Our target is PhnG from Desulfobacterales, a protein of the C-P lyase system that bacteria use to break down phosphonates. The site is a face of beta strands, where hydrophobic and aromatic side chains lie among charged ones, with helix and loop residues alongside.

Here is the target sequence, which may be one domain of the protein: MNFQENSAINIDRQKWMALLGGASIKDLETEKKRLDPDIDWNFIIKPEVGLLMVQSDADGSHPAFNLGEMSVTKCVLEVKGHYLGYAMILGSDLVHAELAALFDGLLQHPDYRDDLKENLIDTLAEKQLKKDRSLEKDVTNTTVEFFTLKRGE

And here is our starting design, a minibinder of 69 residues: SREYTEKLIQIARDLGRELYEKLKARNGGKPISEQLAAQVLEIVADFAGGEPEFVEELLEPVVDAVLNQ

This is the structural model for those sequences.
Amino acid sequence: MNFQENSAINIDRQKWMALLGGASIKDLETEKKRLDPDIDWNFIIKPEVGLLMVQSDADGSHPAFNLGEMSVTKCVLEVKGHYLGYAMILGSDLVHAELAALFDGLLQHPDYRDDLKENLIDTLAEKQLKKDRSLEKDVTNTTVEFFTLKRGE
Amino acid sequence: SREYTEKLIQIARDLGRELYEKLKARNGGKPISEQLAAQVLEIVADFAGGEPEFVEELLEPVVDAVLNQ
């Protein structure tokens, strides 16, 4: 596979993975109900909560120190024997990670990609745009940074 | 930072090895298909930061394990 073609596909995939990670569970569950219940998929890595260590940069006078640990939930599944759907979601929501991985896999499948882009991804992107415009009024830079979100700070 | 990026690359390598081993186990211990191997590498590359000509060299041990198993 040509890495330059992969890079272009990865940019689109990075966008929908970020949107799926930031989506409400309600929106994802609603779209799942519209899917064919007989879609063939299987877990490779069942939803699993892990910890990601967050450290400061060293400032030259002190070693880097642990700022804390953040929960992340990962899931990998195989859609129709050929497509790997992947999610790594900040937090401990197992269902969110499963749904995000499922839609990531389906979005790569030619039979589902255009329909899901139009009906799910475009809707999520519109919701995210409205959210970003509201935050800009507050002079806040809180675009979702998946691994850099700090709670209570 | 470069240190944080290197930690993400290591986590990506561990993920790739776990995926490969689980897919191989489901395939009766036999090598997985070229398509599935490529998709494992795509997941690892996406997690490691998405520089295509870069990522293959950084992940060479994972690539070797996936392609030669």

Every structure and outcome here is a prediction, with no binding measurement behind it. Each round changes the best design so far, the incumbent, and is judged against it. Residues belong to the binder unless I assign them to the target.

We begin with E18Q, and predicted affinity drops far below the incumbent's. E18, on helix 1, rests against target I45 and forms a salt bridge with target K74, while sitting near the like charge of target E48. Glutamine keeps the shape but removes the charge, and the variant cannot be placed reliably on the target. I infer that the charge is worth more here than any repulsion it causes.

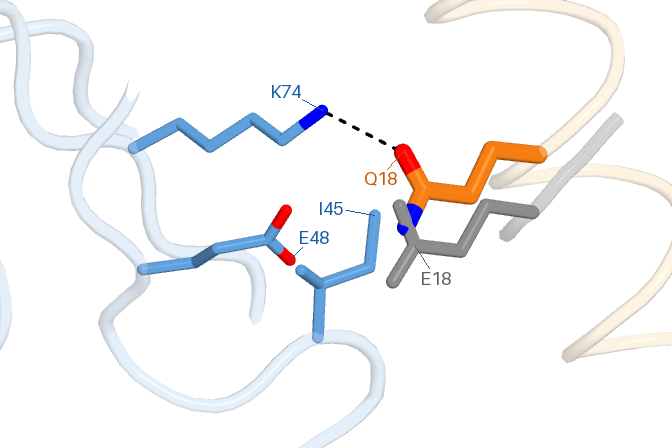
E18Q, with the old side chain in gray, the new one in orange, and target I45, E48 and K74 in blue. Dashes in these pictures mark polar contacts in a single prediction; the text goes by what most predictions agree on, which may be fewer bonds.

In round two, K7S+Q39Y is predicted to be strongly unfavorable for binding. K7, on helix 1, has no lasting contact. Q39, on helix 2, hydrogen-bonds to the backbone of target H82 and L84 and lies against target Y83 and L84. A bulky tyrosine probably cannot reproduce those amide bonds, though we cannot separate the two changes.

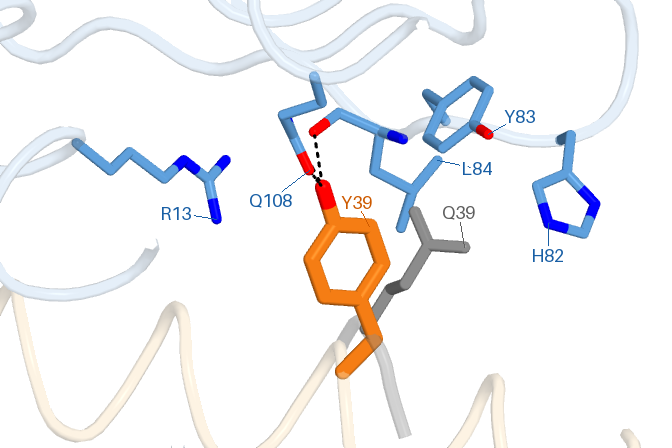
Q39Y beside target R13, H82, Y83, L84 and Q108.

Now take Q39K alone. Once it is in the sequence, we expect much lower affinity. Glutamine can both donate and accept hydrogen bonds, which suits the exposed backbone at target H82 and L84, whereas lysine only donates. No dependable binding mode emerges, suggesting that a long polar side chain is not enough.

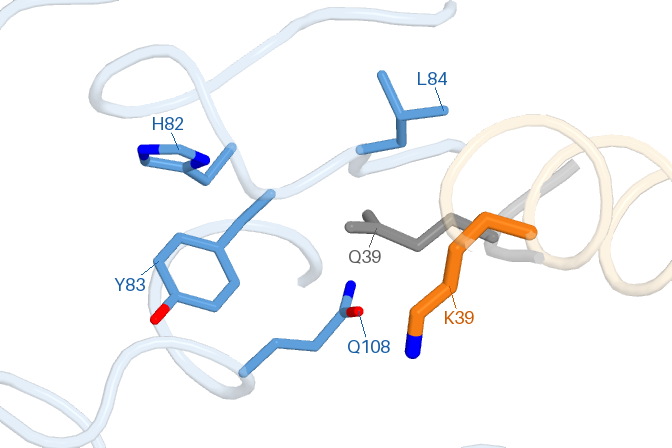
Q39K with target H82, Y83, L84 and Q108.

Round four is K22H, and modelled engagement with the target fades sharply. K22, on helix 1, leans on target I44. Remember that most of a lysine side chain is flexible hydrocarbon, well suited to lying along an isoleucine. A shorter, rigid histidine may be unable to do the same.

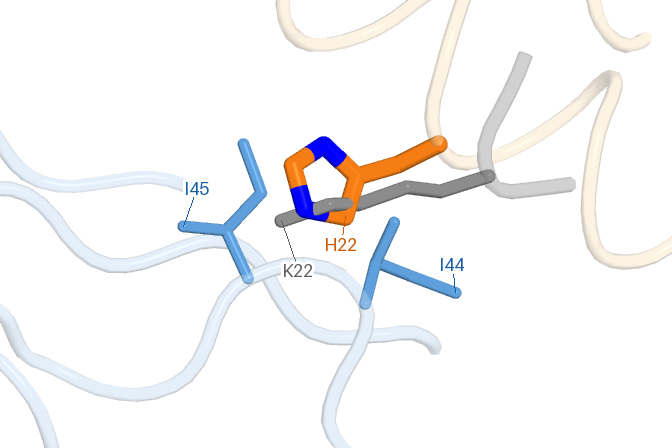
K22H next to target I44 and I45.

Next we put R26A+L36D on the binder, and computed affinity decreases steeply. R26, on helix 1, touches target I44 and forms a salt bridge with target E78, while L36, on helix 2, sits against target L84. Alanine cannot make the bridge, and aspartate would bring a charge to a hydrophobic contact. Either could account for the loss.

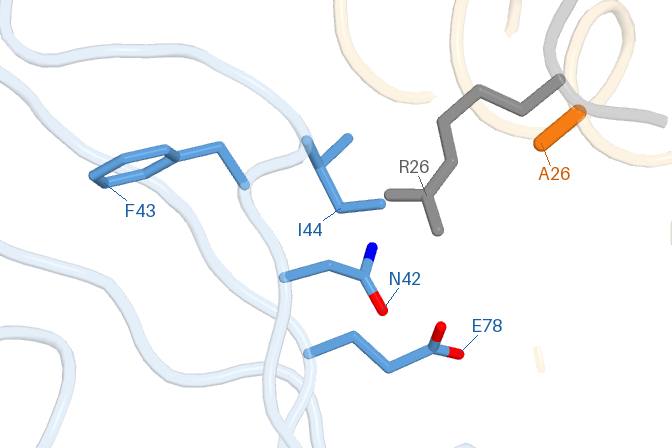
R26A near target N42, F43, I44 and E78.

Round six, L19I+R26F, comes out as highly unfavorable for predicted binding. L19, on helix 1, nestles against target I45 and V76. Isoleucine is just as greasy, but branches closer to the backbone and may fit differently. Phenylalanine, meanwhile, has no charge to offer target E78. We cannot apportion the blame, and the starting design remains the incumbent.

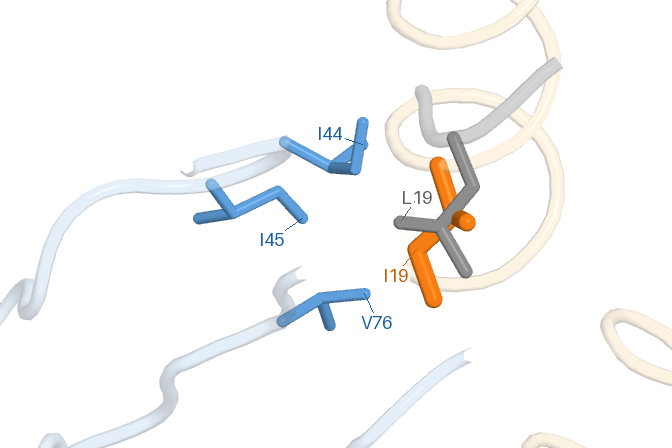
L19I facing target I44, I45 and V76.

With L41R in the sequence, affinity is predicted to be higher. Neither leucine nor arginine at this helix 2 position keeps a contact with the target. The binder does shift, and R26 now also touches target N42. The benefit may therefore be indirect, since no contact of R41 explains it. We carry L41R forward.

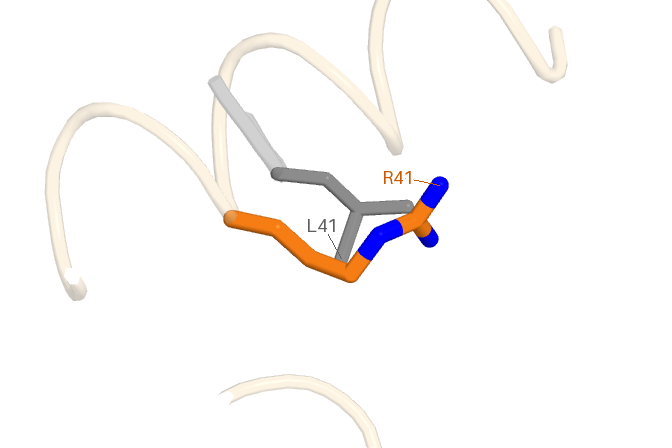
L41R on the binder, with no target residue close enough to draw.

Round eight adds E42N+I43F, and predicted engagement weakens greatly. Both positions are on helix 2. In this incumbent E42 forms a salt bridge with target R13, and I43 fits against target L84 and Y86. Asparagine gives up the charge, and phenylalanine may crowd the hydrophobic patch, but we have no trustworthy complex in which to check either idea.

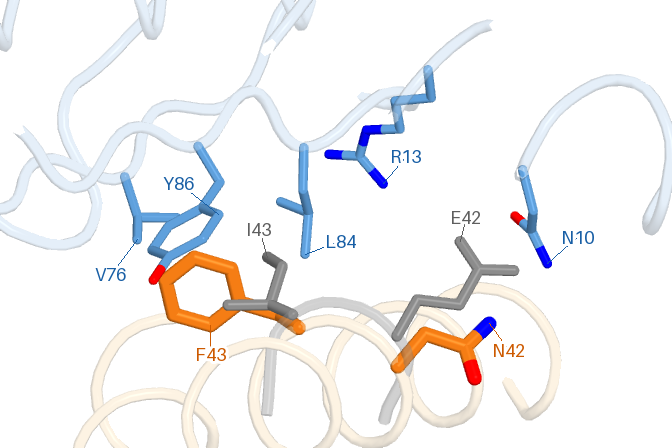
E42N+I43F laid onto the earlier design's pose, with target N10, R13, V76, L84 and Y86.

With E18V+R26L on the binder, computed affinity falls far short of the incumbent's. Going in, E18 still touches target I45 near target E48, though it no longer shows the bridge to target K74. R26 lies along target N42 and I44 and pairs with target E78. Both become shorter and hydrophobic, which suggests that greasiness alone does not satisfy this partly charged surface.

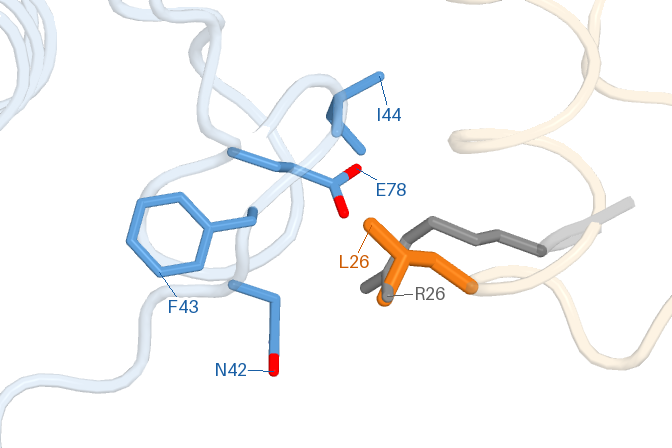
R26L overlaid on the earlier design's pose, near target N42, F43, I44 and E78.

In round ten, K7R+K22E is modelled as very unfavorable for binding. K7 still has no regular partner, and arginine preserves its charge. At K22, glutamate shortens the side chain that meets target I44 and reverses its charge. Given K22H, I suspect position 22, although this pair does not isolate it.

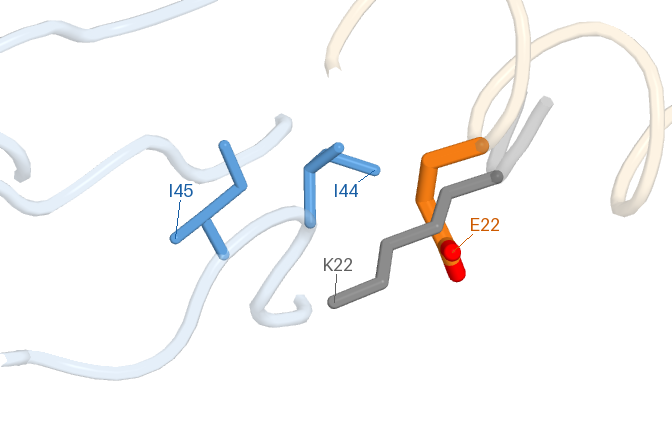
K22E alongside target I44 and I45.

Once L8E+I11A is in place, expected affinity rises. Both changes remove hydrophobic bulk from helix 1, at positions with no persistent target contact before or after. The binder settles differently, and L36 picks up a contact with target H82. That adjustment may help, but neither change can take the credit alone. Both join L41R in the incumbent.

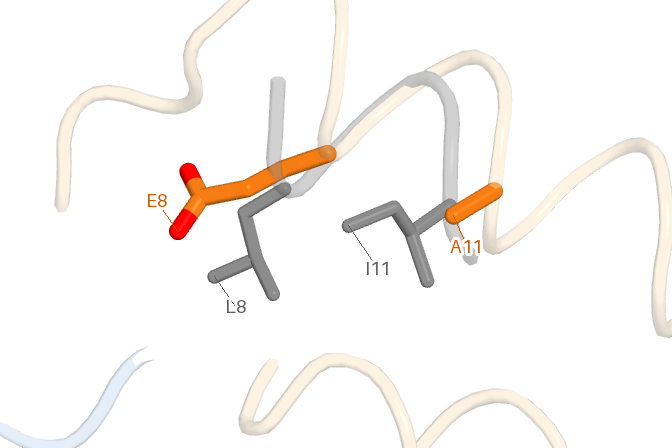
L8E+I11A on the binder, with no target residue within drawing distance.

Round twelve is F47Q, and modelled engagement holds about steady. F47, on helix 2, rests on target M88, whereas glutamine only grazes target Y86. As the binder moves, Q35 gains a hydrogen bond to the backbone of target H82, while L36 loses touch with that histidine and D46 with target I9. Gains and losses may roughly cancel. The incumbent keeps F47.

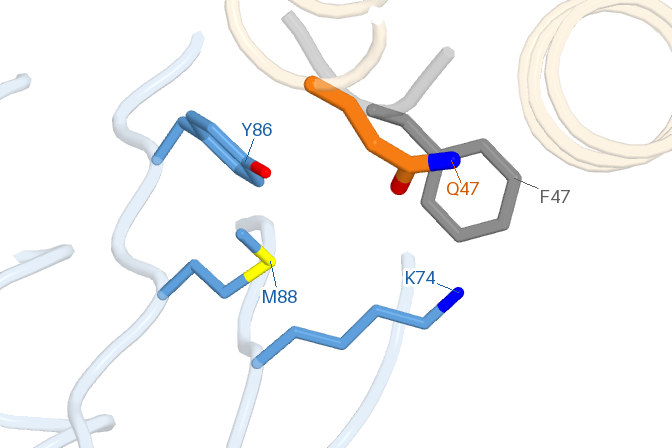
F47Q among target K74, Y86 and M88.

Then comes Q35L+Q39M, with a large decrease in predicted affinity. Q35, on helix 2, only brushes target G81, H82 and Y83 in the incumbent, while Q39 holds the backbone of target H82 and L84. Neither new side chain offers an amide, and no convincing complex forms. That fits the earlier Q39 variants, though Q35L may contribute.

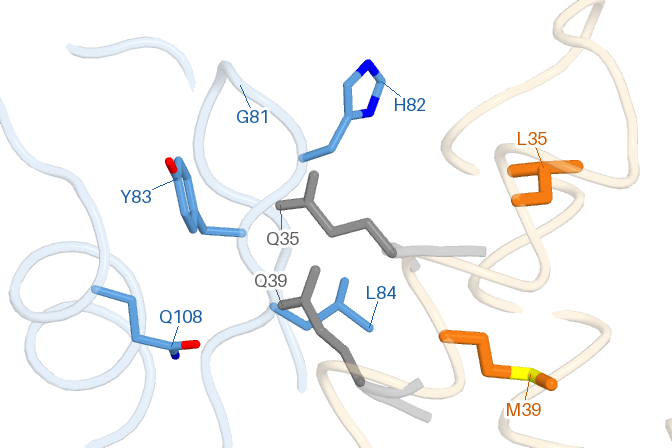
Q35L+Q39M placed on the earlier design's pose, with target G81, H82, Y83, L84 and Q108.

In round fourteen, K22Q+E42A is computed to be strongly unfavorable for binding. It replaces the lysine lying against target I44 and removes the glutamate paired with target R13. Either loss is a plausible cause, and this round alone cannot tell us which matters.

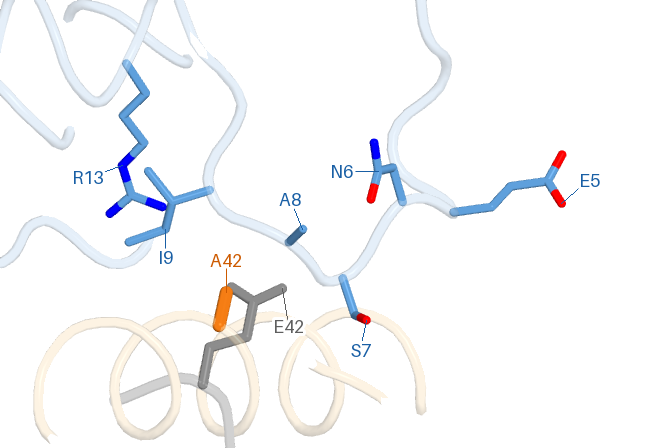
E42A near target E5, N6, S7, A8, I9 and R13.

Put R26K+G50M into the sequence, and predicted affinity is higher. Lysine keeps the salt bridge to target E78, though it gives up arginine's contacts with target N42 and I44. Position 50, in a loop, makes no sustained contact as glycine or as methionine. The contacts do not explain the gain, and we carry both changes forward.

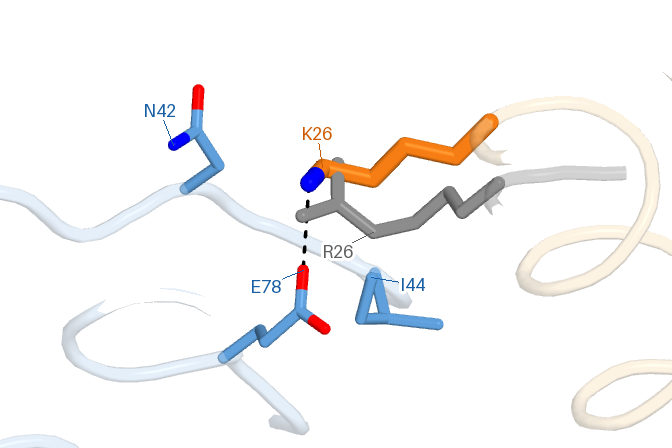
R26K with target N42, I44 and E78.

Round sixteen tries E42A by itself, and engagement is predicted to remain about level. The salt bridge to target R13 disappears, alanine touches target A8, and K26 now also nestles against target E78. So the bridge to target R13 looks dispensable here. That points toward K22Q as the trouble in round fourteen, although the background has since changed. The incumbent keeps E42.

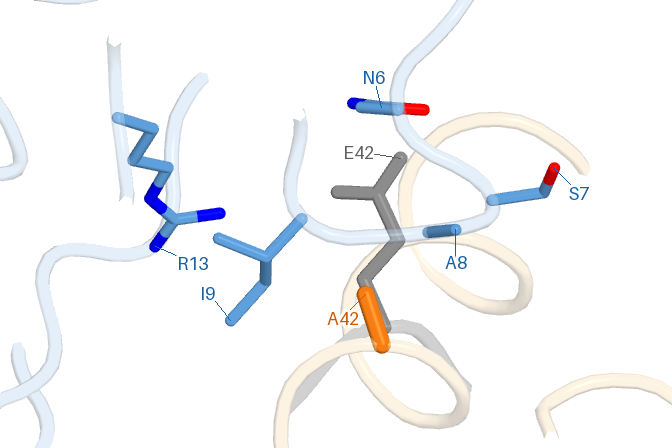
E42A beside target N6, S7, A8, I9 and R13.

The best design of the series is therefore the one from round fifteen, carrying L8E+I11A+R26K+L41R+G50M. Its predicted binding is far better than the start's, and its interface is modelled with confidence.

Here is its sequence: SREYTEKEIQAARDLGRELYEKLKAKNGGKPISEQLAAQVREIVADFAGMEPEFVEELLEPVVDAVLNQ

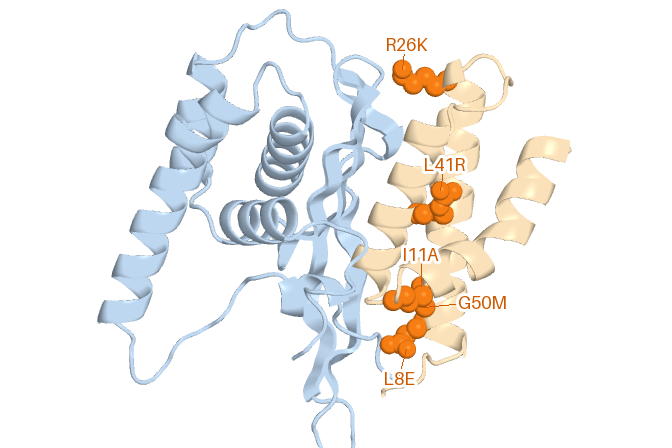
The whole final complex, with the target in pale blue, the binder in pale orange, and side chains that differ from the start as orange spheres.

So what does this target want from a binder? The predictions favor two helices presenting aliphatic side chains to its strands: L19 against target I45 and V76, L23 against target I44 and L84, L36 against target L84, and I43 against target V76, L84 and Y86. Beside that patch, they favor glutamine at 39 to bond with the backbone of target H82 and L84, with Q35 also bonding to target H82. Along helix 1, they favor glutamate at 18, lysine at 22 over target I44, and a positive charge at 26 facing target E78.

There is more freedom at 42 and 47, where alanine and glutamine, respectively, leave predicted binding about the same. Positions without direct contacts deserve attention too: the predictions favor arginine at 41, E8 together with A11, and M50 in company with K26. They argue most directly against replacing E18, K22 or Q39. With less certainty, because those changes came in pairs, they also argue against an uncharged residue at 26, an acid at 36, isoleucine at 19, or a bulky ring at 43.